The binder covers one face of a helix, and a little of the adjoining loops, on a cytokinin riboside 5'-monophosphate phosphoribohydrolase from Bacteroidota. Greasy side chains run along this face, with charged ones beside them. The binder, a 73-residue minibinder, meets it with two helices.

Target: MRLNSLKISDIMKQESQKIFFEAKRDLSDEIRDSFKIMADLWEGIAAFQEINNCVTVYGSARFQEGHKYYELARAMGKKLAENGFTVMTGGGPGVMEAANRGAKEGGGTSLGCNIVLPFEQKPNPYVDKMVEFDFFFTRKTILRKNSLAYVLMPGGLGTMDEIFEVLTLVQTKKLPHRPIVCLGKNYWEKLSNFIRDTMIQEGTISEEDLSLMLLTDNTDEAVEYIKSHIIKKT

Starting binder: SSDTEEEKEERKRERDEKLLPLLAEGMAFNQETIRLLQENPGNGKKRLELIQAQIAATYGFMAKHDQIVEEAK

Structure prediction before any mutation:
């Protein structure tokens, strides 16, 4: 196992969250962080309050230009933009860059929610408006809050965190029912089988809990699915 | 440092007595912003002004917090 497979920025993000969650913290630190959390949330709300028809694309920071999932994310971003959707990502490299890049190539608006770290953070160059967050959980909240639909590209544990949080919030009625598209059928096949063949069979979730999910490799199918299942905003 | 441990703990306690009301002020400001937003549905200009005022206030509370902490050293 290679211990340095994480980017320096990913390591610093982990250390920032560790510091916040340490059990023995001075009250002044707790109060300072409470204000920082509030600032993160209001900054995100202010920046994106006028955004309509937004779709958030999640996926790995690791796939580079030329990789099949980079190019699929790029094609998806372009297709979304050509259909009038604004594309939002975490603003970083890999799938995020590809989706933002595709949105620009399709003539659309491209947005990003990035994380602030003590080390250098390299946002991708295809974002029209970027908001920086001090905390992962505030960034994650704003990424999820402002979109009518979600596109999940292949990714690691951070991507799995995003998909299961959205599903849980929909299941518990804490988030409106919004369409979710997983691109890269081969990548998602085993997870899909686990959900269908184990979780549903054991009764820990129901078929209805997955009613707004689509697995596909076809960006036209993905956009049509999103268009047919979104709840329009006024 | 010439300060005793007792003097350091007293300054920390006095600091925290100032910080807790500041946090309460921040929470009250946030609650008032939410109330005003609820009273102004569909007025995008007014709503943006309210959110911008909330952001400015939040950074103001952070600055006051940092000043209180520095003065307690």
């Amino acid at each position: 196992m290679r211990l340095n497979s994480l980017k320096i920025s990913d390591i610093m993000k982990q250390e920032s969250q560790k510091i916040f969650f340490e059990a023995k913290r001075d009250l002044s630190d707790e109060i300072r962080d409470s204000f920082k959390i509030m600032a993160d949330l209001w900054e995100g709300i202010a920046a994106f309050q006028e955004i309509n028809n937004c779709v958030t694309v999640y996926g790995s920071a690791r796939f580079q230009e030329g990789h099949k999932y980079y190019e699929l994310a790029r094609a998806m971003g372009k297709k979304l933009a050509e259909n009038g959707f604004t594309v939002m990502t975490g603003g970083g490299p890999g799938v995020m860059e590809a989706a933002n890049r595709g949105a620009k190539e399709g003539g659309g608006t491209s947005l990003g929610c990035n994380i602030v770290l003590p080390f250098e953070q390299k946002p991708n160059p295809y974002v029209d408006k970027m908001v920086e967050f001090d905390f992962f959980f505030t960034r994650k909240t704003i990424l999820r809050k402002n979109s009518l639909a979600y596109v999940l590209m292949p990714g690691g544990l951070g991507t799995m965190d995003e998909i299961f949080e959205v599903l849980t919030l929909v299941q518990t009625k804490k988030l409106p029912h919004r369409p979710i598209v997983c691109l890269g059928k081969n990548y998602w096949e085993k997870l899909s089988n686990f959900i269908r063949d184990t979780m549903i069979q054991e009764g820990t979730i129901s078929e209805e809990d997955l009613s707004l999910m689509l697995l596909t490799d076809n960006t036209d199918e993905a956009v049509e699915y999103i268009k047919s299942h979104i709840i329009k905003k006024t | 440092s010439s300060d005793t441990e007792e003097e350091k703990e007293e300054r920390k306690r006095e600091r925290d007595e100032k910080l807790l009301p500041l946090l309460a002020e921040g929470m009250a400001f946030n609650q008032e912003t939410i109330r005003l937003l609820q009273e102004n549905p569909g007025n995008g200009k007014k709503r943006l002004e309210l959110i911008q005022a909330q952001i400015a206030a939040t950074y103001g509370f952070m600055a006051k917090h940092d000043q209180i902490v520095e003065e307690a050293k």

The structures and every shift in binding come from computation, not experiment. Each mutant is compared with the parent sequence, the best design up to that point.

## Mutant 1

Asn30→Glu ranks about the same as the starting binder. Both side chains, on the first helix, lie against the target's Met38 and Trp42 and hydrogen-bond to the tryptophan, so glutamate appears to do the same job. The parent stays.

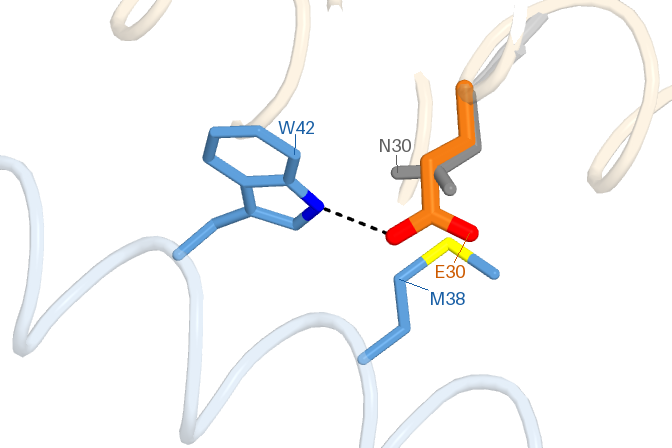
Asn30→Glu beside target Met38 and Trp42, with the old side chain gray, the new one orange and target residues blue. Here and below, any dashes link polar atoms that lie close in one sampled model; the text counts only contacts that most of the models share.

## Mutant 2

Leu37→Met/Thr58→Ile leaves predicted binding essentially unchanged. Methionine rests on target Trp42 as leucine does. Isoleucine, on the second helix, keeps threonine's contacts with target Phe35, Met38 and Ala39 and also reaches Trp42, to no evident benefit. Neither swap is kept here.

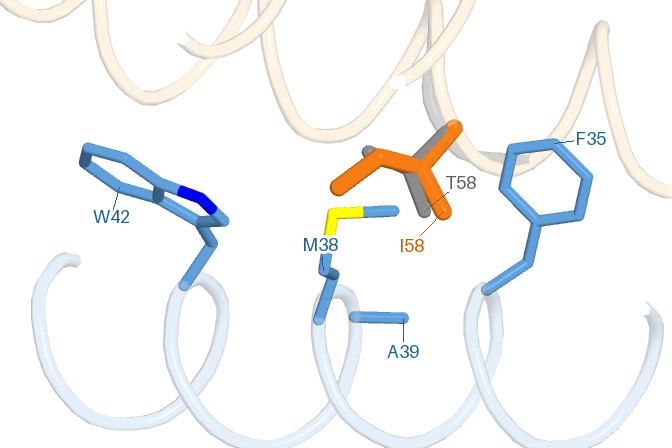
Thr58→Ile among target Phe35, Met38, Ala39 and Trp42, with the old binder laid onto the new pose.

## Mutant 3

Leu23→Gln/Met62→Phe is a far poorer predicted binder and is dropped. In the parent, Leu23 meets target Ile31, and Met62 lies across target Arg32, Phe35 and Lys36. The mutant has no reliable pose, so we can only suspect that glutamine is too polar or the phenyl ring too bulky.

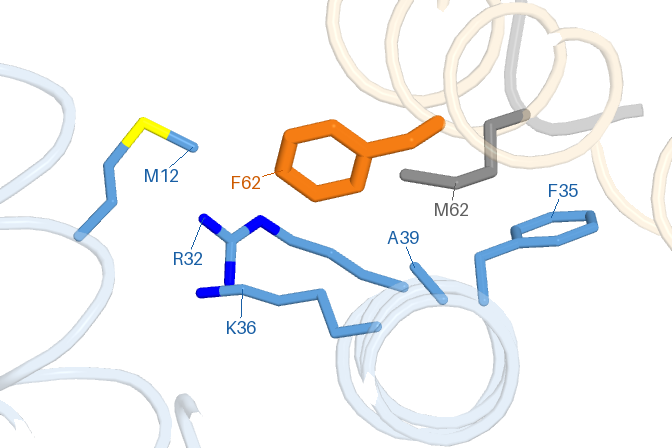
Met62→Phe near target Arg32, Phe35, Lys36 and Ala39.

## Mutant 4

Asn30→Leu/Thr58→Ile ranks worse and is set aside, with its placement on the target uncertain. Since mutant 2 tolerates Ile58, suspicion falls on Leu30, whose side chain cannot replace asparagine's hydrogen bond to target Trp42.

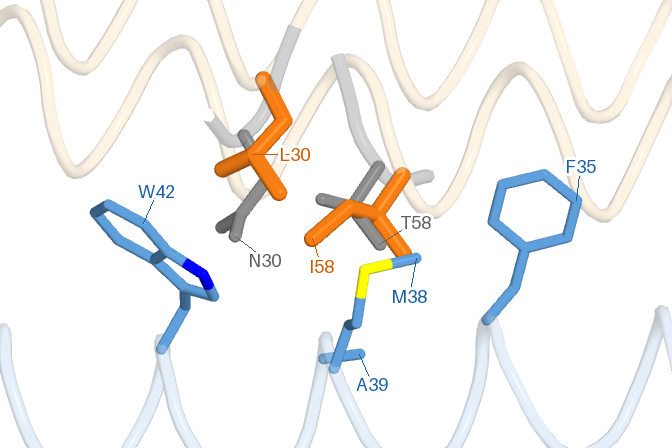
Thr58→Ile and Asn30→Leu near target Phe35, Met38, Ala39 and Trp42.

## Mutant 5

Leu37→Met/Thr58→Ile/His65→Leu is predicted to bind more tightly and becomes the parent. It differs from mutant 2 only at position 65, which credits the leucine, at least in this background. His65 hydrogen-bonds to the backbone of target Ser28 and touches Ile31 and Arg32. Leucine gives up Ser28 but keeps the other two, suggesting that nonpolar packing is worth more here than that bond.

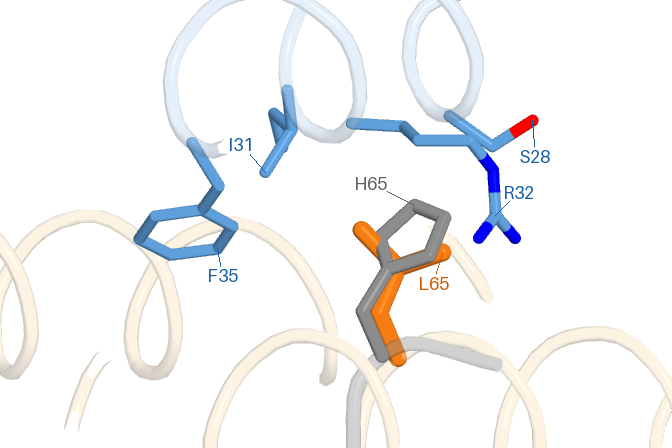
His65→Leu beside target Ser28, Ile31, Arg32 and Phe35.

## Mutant 6

Arg15→Ser/Asp16→Gly/Leu23→Met is expected to be a much weaker binder, and the parent stands. The original residues supply a salt bridge to target Asp26 and packing on target Leu27 and Ile31, respectively. Serine has no charge, glycine tends to loosen helices, and methionine changes the shape offered to Ile31. Without a dependable pose, any could be responsible.

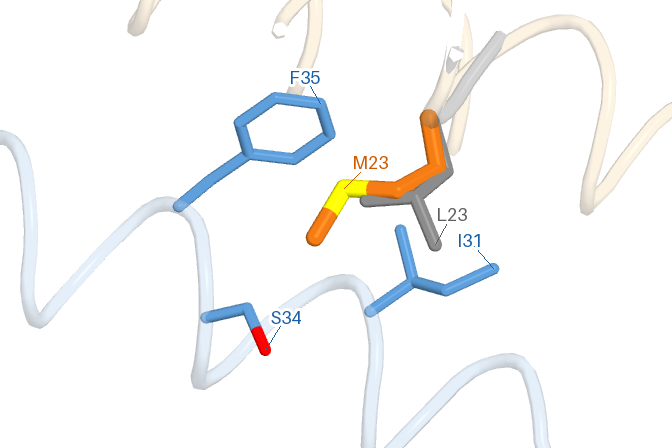
Leu23→Met near target Ile31, Ser34 and Phe35.

## Mutant 7

Ile55→Leu is a better predicted binder and is carried forward. Leucine retains contact with target Trp42 and Glu43 and adds Ala39, although the binder's Met62 slips off target Lys36. Leucine branches farther from the backbone than isoleucine, which may suit both this surface and the binder's own helix.

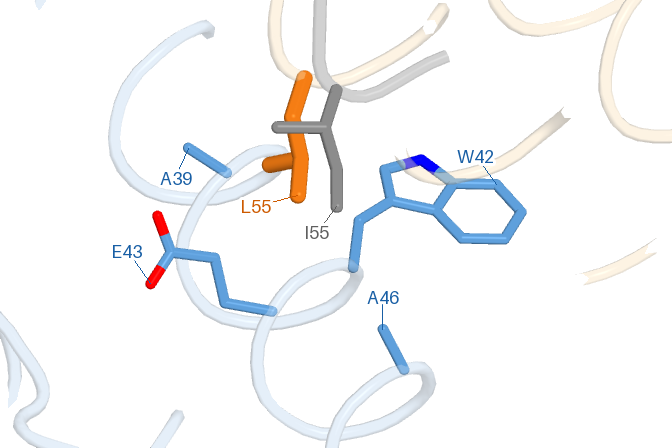
Ile55→Leu among target Ala39, Trp42, Glu43 and Ala46.

## Mutant 8

With Leu19→Met/Phe61→Tyr, the ranking hardly moves, and the parent is retained. Methionine extends from target Ser28 to Ile31 and Arg32, while tyrosine sits on target Phe35 as phenylalanine does. Gains may be offset by losses elsewhere, such as the binder's Ile34 leaving target Trp42.

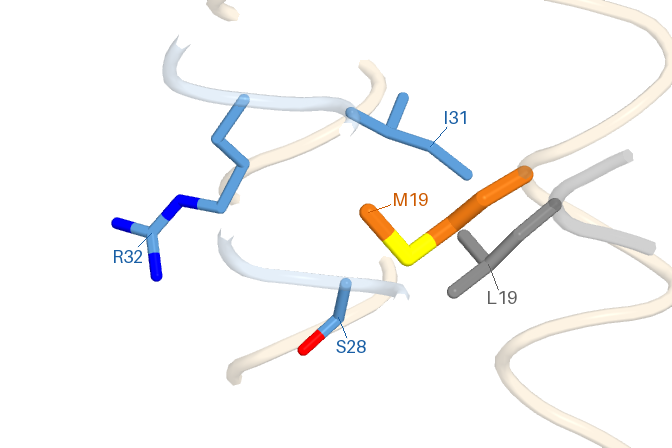
Leu19→Met beside target Ser28, Ile31 and Arg32.

## Mutant 9

Leu48→Gln/Phe61→Asp ranks better and is the new parent. Position 48 only grazes the target, around Gln49, before and after. Aspartate still touches target Phe35, so an aromatic partner seems unnecessary there. The binder's Leu22 now also meets Phe35, and its Ile58 reaches target Trp42. This repacking may help, but neither swap can be credited alone.

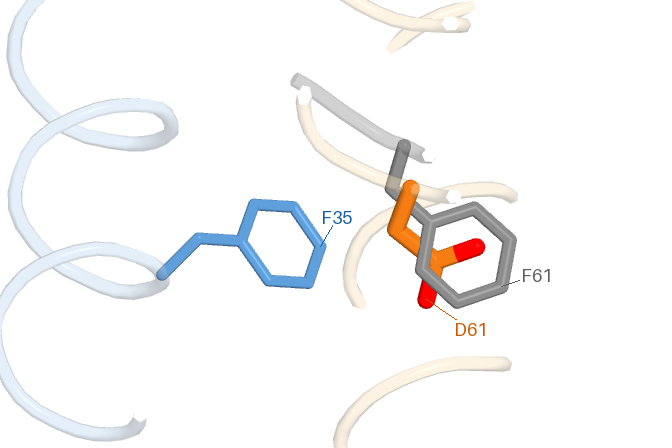
Phe61→Asp beside target Phe35.

## Mutant 10

Asn30→Gln/Ile34→Leu is predicted to bind much more weakly and is discarded. Glutamine keeps the hydrogen bond to target Trp42 but loses Met38. Leu34 still touches Trp42, while the binder's Thr33 no longer does. These modest shifts do not fully explain so large a drop, though the hydrogen bond alone is evidently not enough.

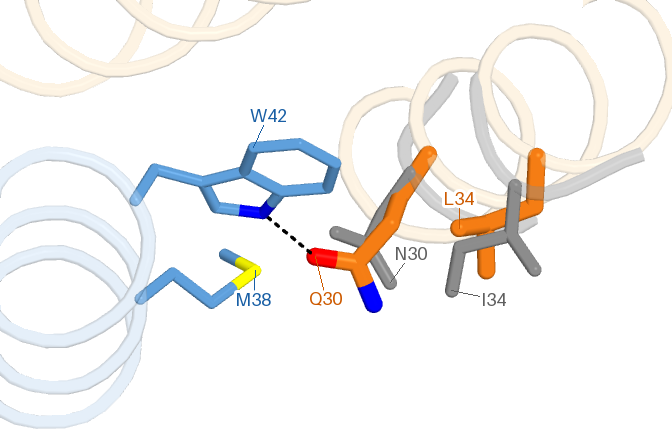
Asn30→Gln and Ile34→Leu beside target Met38 and Trp42.

## Mutant 11

Arg15→Lys/Leu23→Ser ranks far worse, yields no trustworthy pose and is not kept. Lysine preserves the charge that pairs with target Asp26, whereas small, polar serine would cover target Ile31 poorly. Position 23 is the likelier cause, though it is never changed alone.

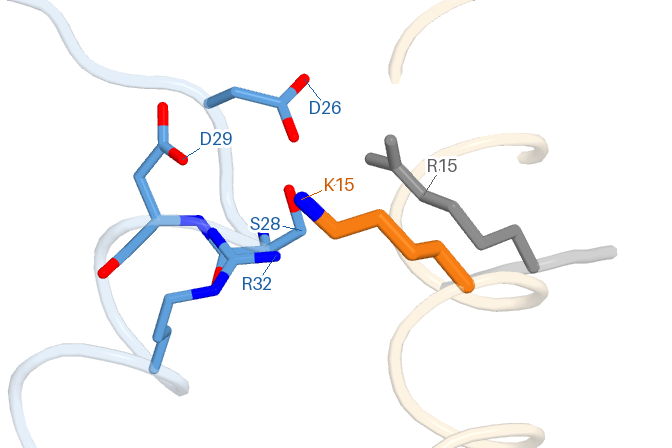
Arg15→Lys near target Asp26, Ser28, Asp29 and Arg32, with the mutant laid onto the earlier design's pose.

## Mutant 12

Asn30→Tyr/Leu55→Asn is a much poorer predicted binder, so the parent remains. Both positions border target Trp42 in the parent, but the mutant cannot be placed with confidence. Tyrosine may crowd the space asparagine fills, and Asn55 would put a polar amide where leucine packs against the ring.

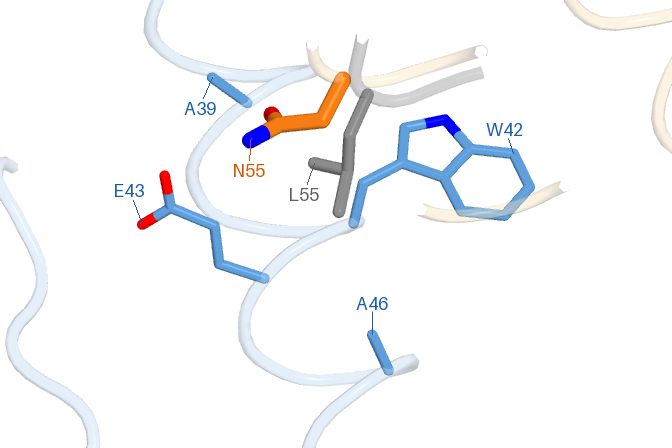
Leu55→Asn near target Ala39, Trp42, Glu43 and Ala46.

## Mutant 13

Gln48→Leu/Ala56→Lys/Tyr59→Lys is expected to be a far weaker binder and is dropped. Position 48 stays marginal, and 56 makes no lasting target contact either way. Tyr59 lies on target Ala39 and hydrogen-bonds to Glu43, and lysine holds neither, despite a charge that complements glutamate. Losing the tyrosine is the most plausible cause.

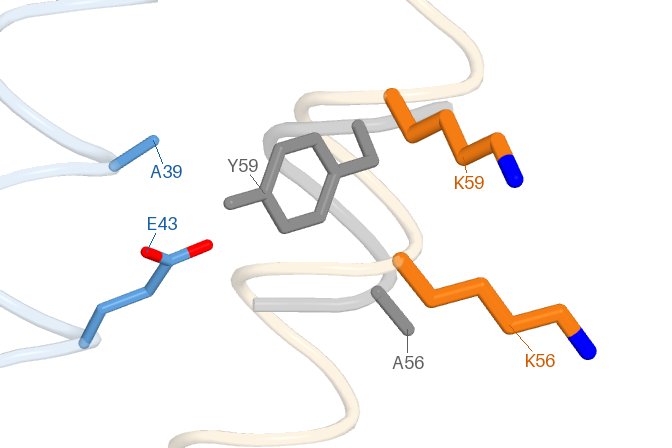
Tyr59→Lys and Ala56→Lys near target Ala39 and Glu43.

## Mutant 14

Asn30→Glu/Glu32→Asn is expected to be a stronger binder and takes over as parent. Glu30 keeps this parent's contact with target Met38 and hydrogen bond to Trp42, and adds packing on the ring. The binder's position 32 has no persistent target contact with either residue. Since Glu30 alone is neutral in mutant 1, the gain could depend on Asn32 or on the swaps adopted in between.

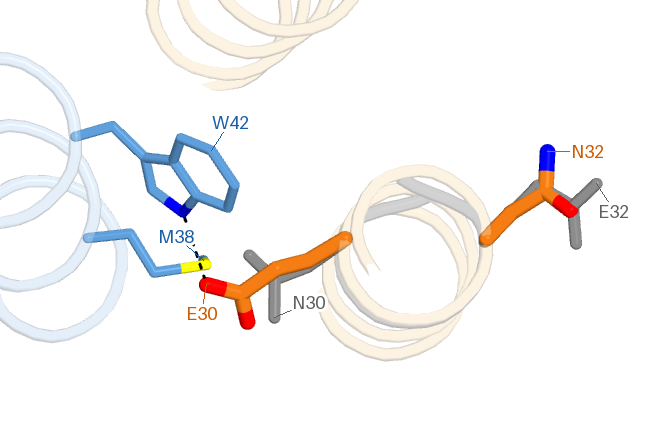
Asn30→Glu and Glu32→Asn, with target Met38 and Trp42.

## Mutant 15

Glu30→Met/Gln54→Asn/Leu65→Arg ranks far worse and is rejected. No reliable pose emerges, so the possible causes are inferences. Methionine is a poor substitute for glutamate's hydrogen bond to target Trp42, and asparagine may fall short of that ring, which Gln54 touches. Arginine brings positive charge next to target Arg32, where Leu65 also covers Ile31 and Phe35.

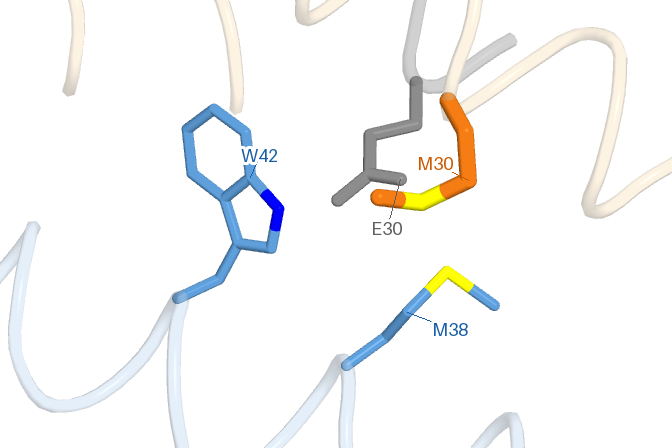
Glu30→Met near target Met38 and Trp42, with the mutant laid onto the earlier design's pose.

## The resulting design

Mutant 14 is the best overall, ranking far better than the start with a confidently predicted interface. It carries Asn30→Glu/Glu32→Asn/Leu37→Met/Leu48→Gln/Ile55→Leu/Thr58→Ile/Phe61→Asp/His65→Leu.

Final binder: SSDTEEEKEERKRERDEKLLPLLAEGMAFEQNTIRLMQENPGNGKKRQELIQAQLAAIYGDMAKLDQIVEEAK

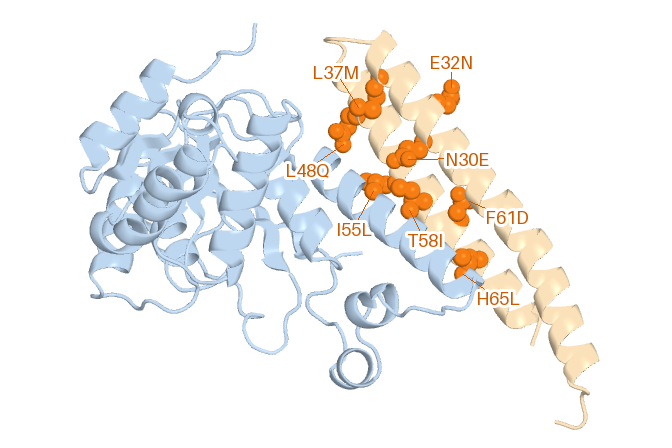
The whole final complex, with the target pale blue, the binder pale orange and side chains that differ from the start as orange spheres.

The predictions favor a binder that surrounds target Trp42 with nonpolar side chains at binder positions 34, 37, 55 and 58, alongside Gln54 and a hydrogen-bonding glutamate or asparagine at 30. Toward target Ile31 and Phe35, they favor the binder's Leu23, Met62 and Leu65. The leucines at 55 and 65 are the best-isolated gains. Polar contacts flank this core, with binder Tyr59 bonding to target Glu43, binder Lys12 and Arg15 pairing with target Asp26, and binder Asp66 with target Arg32. Binder positions 19, 48 and 61 appear more permissive.

The changes to avoid are known only from combinations: replacing the binder's Leu23 or Tyr59, placing leucine, methionine, tyrosine or even glutamine at 30, and putting asparagine at 55 or arginine at 65.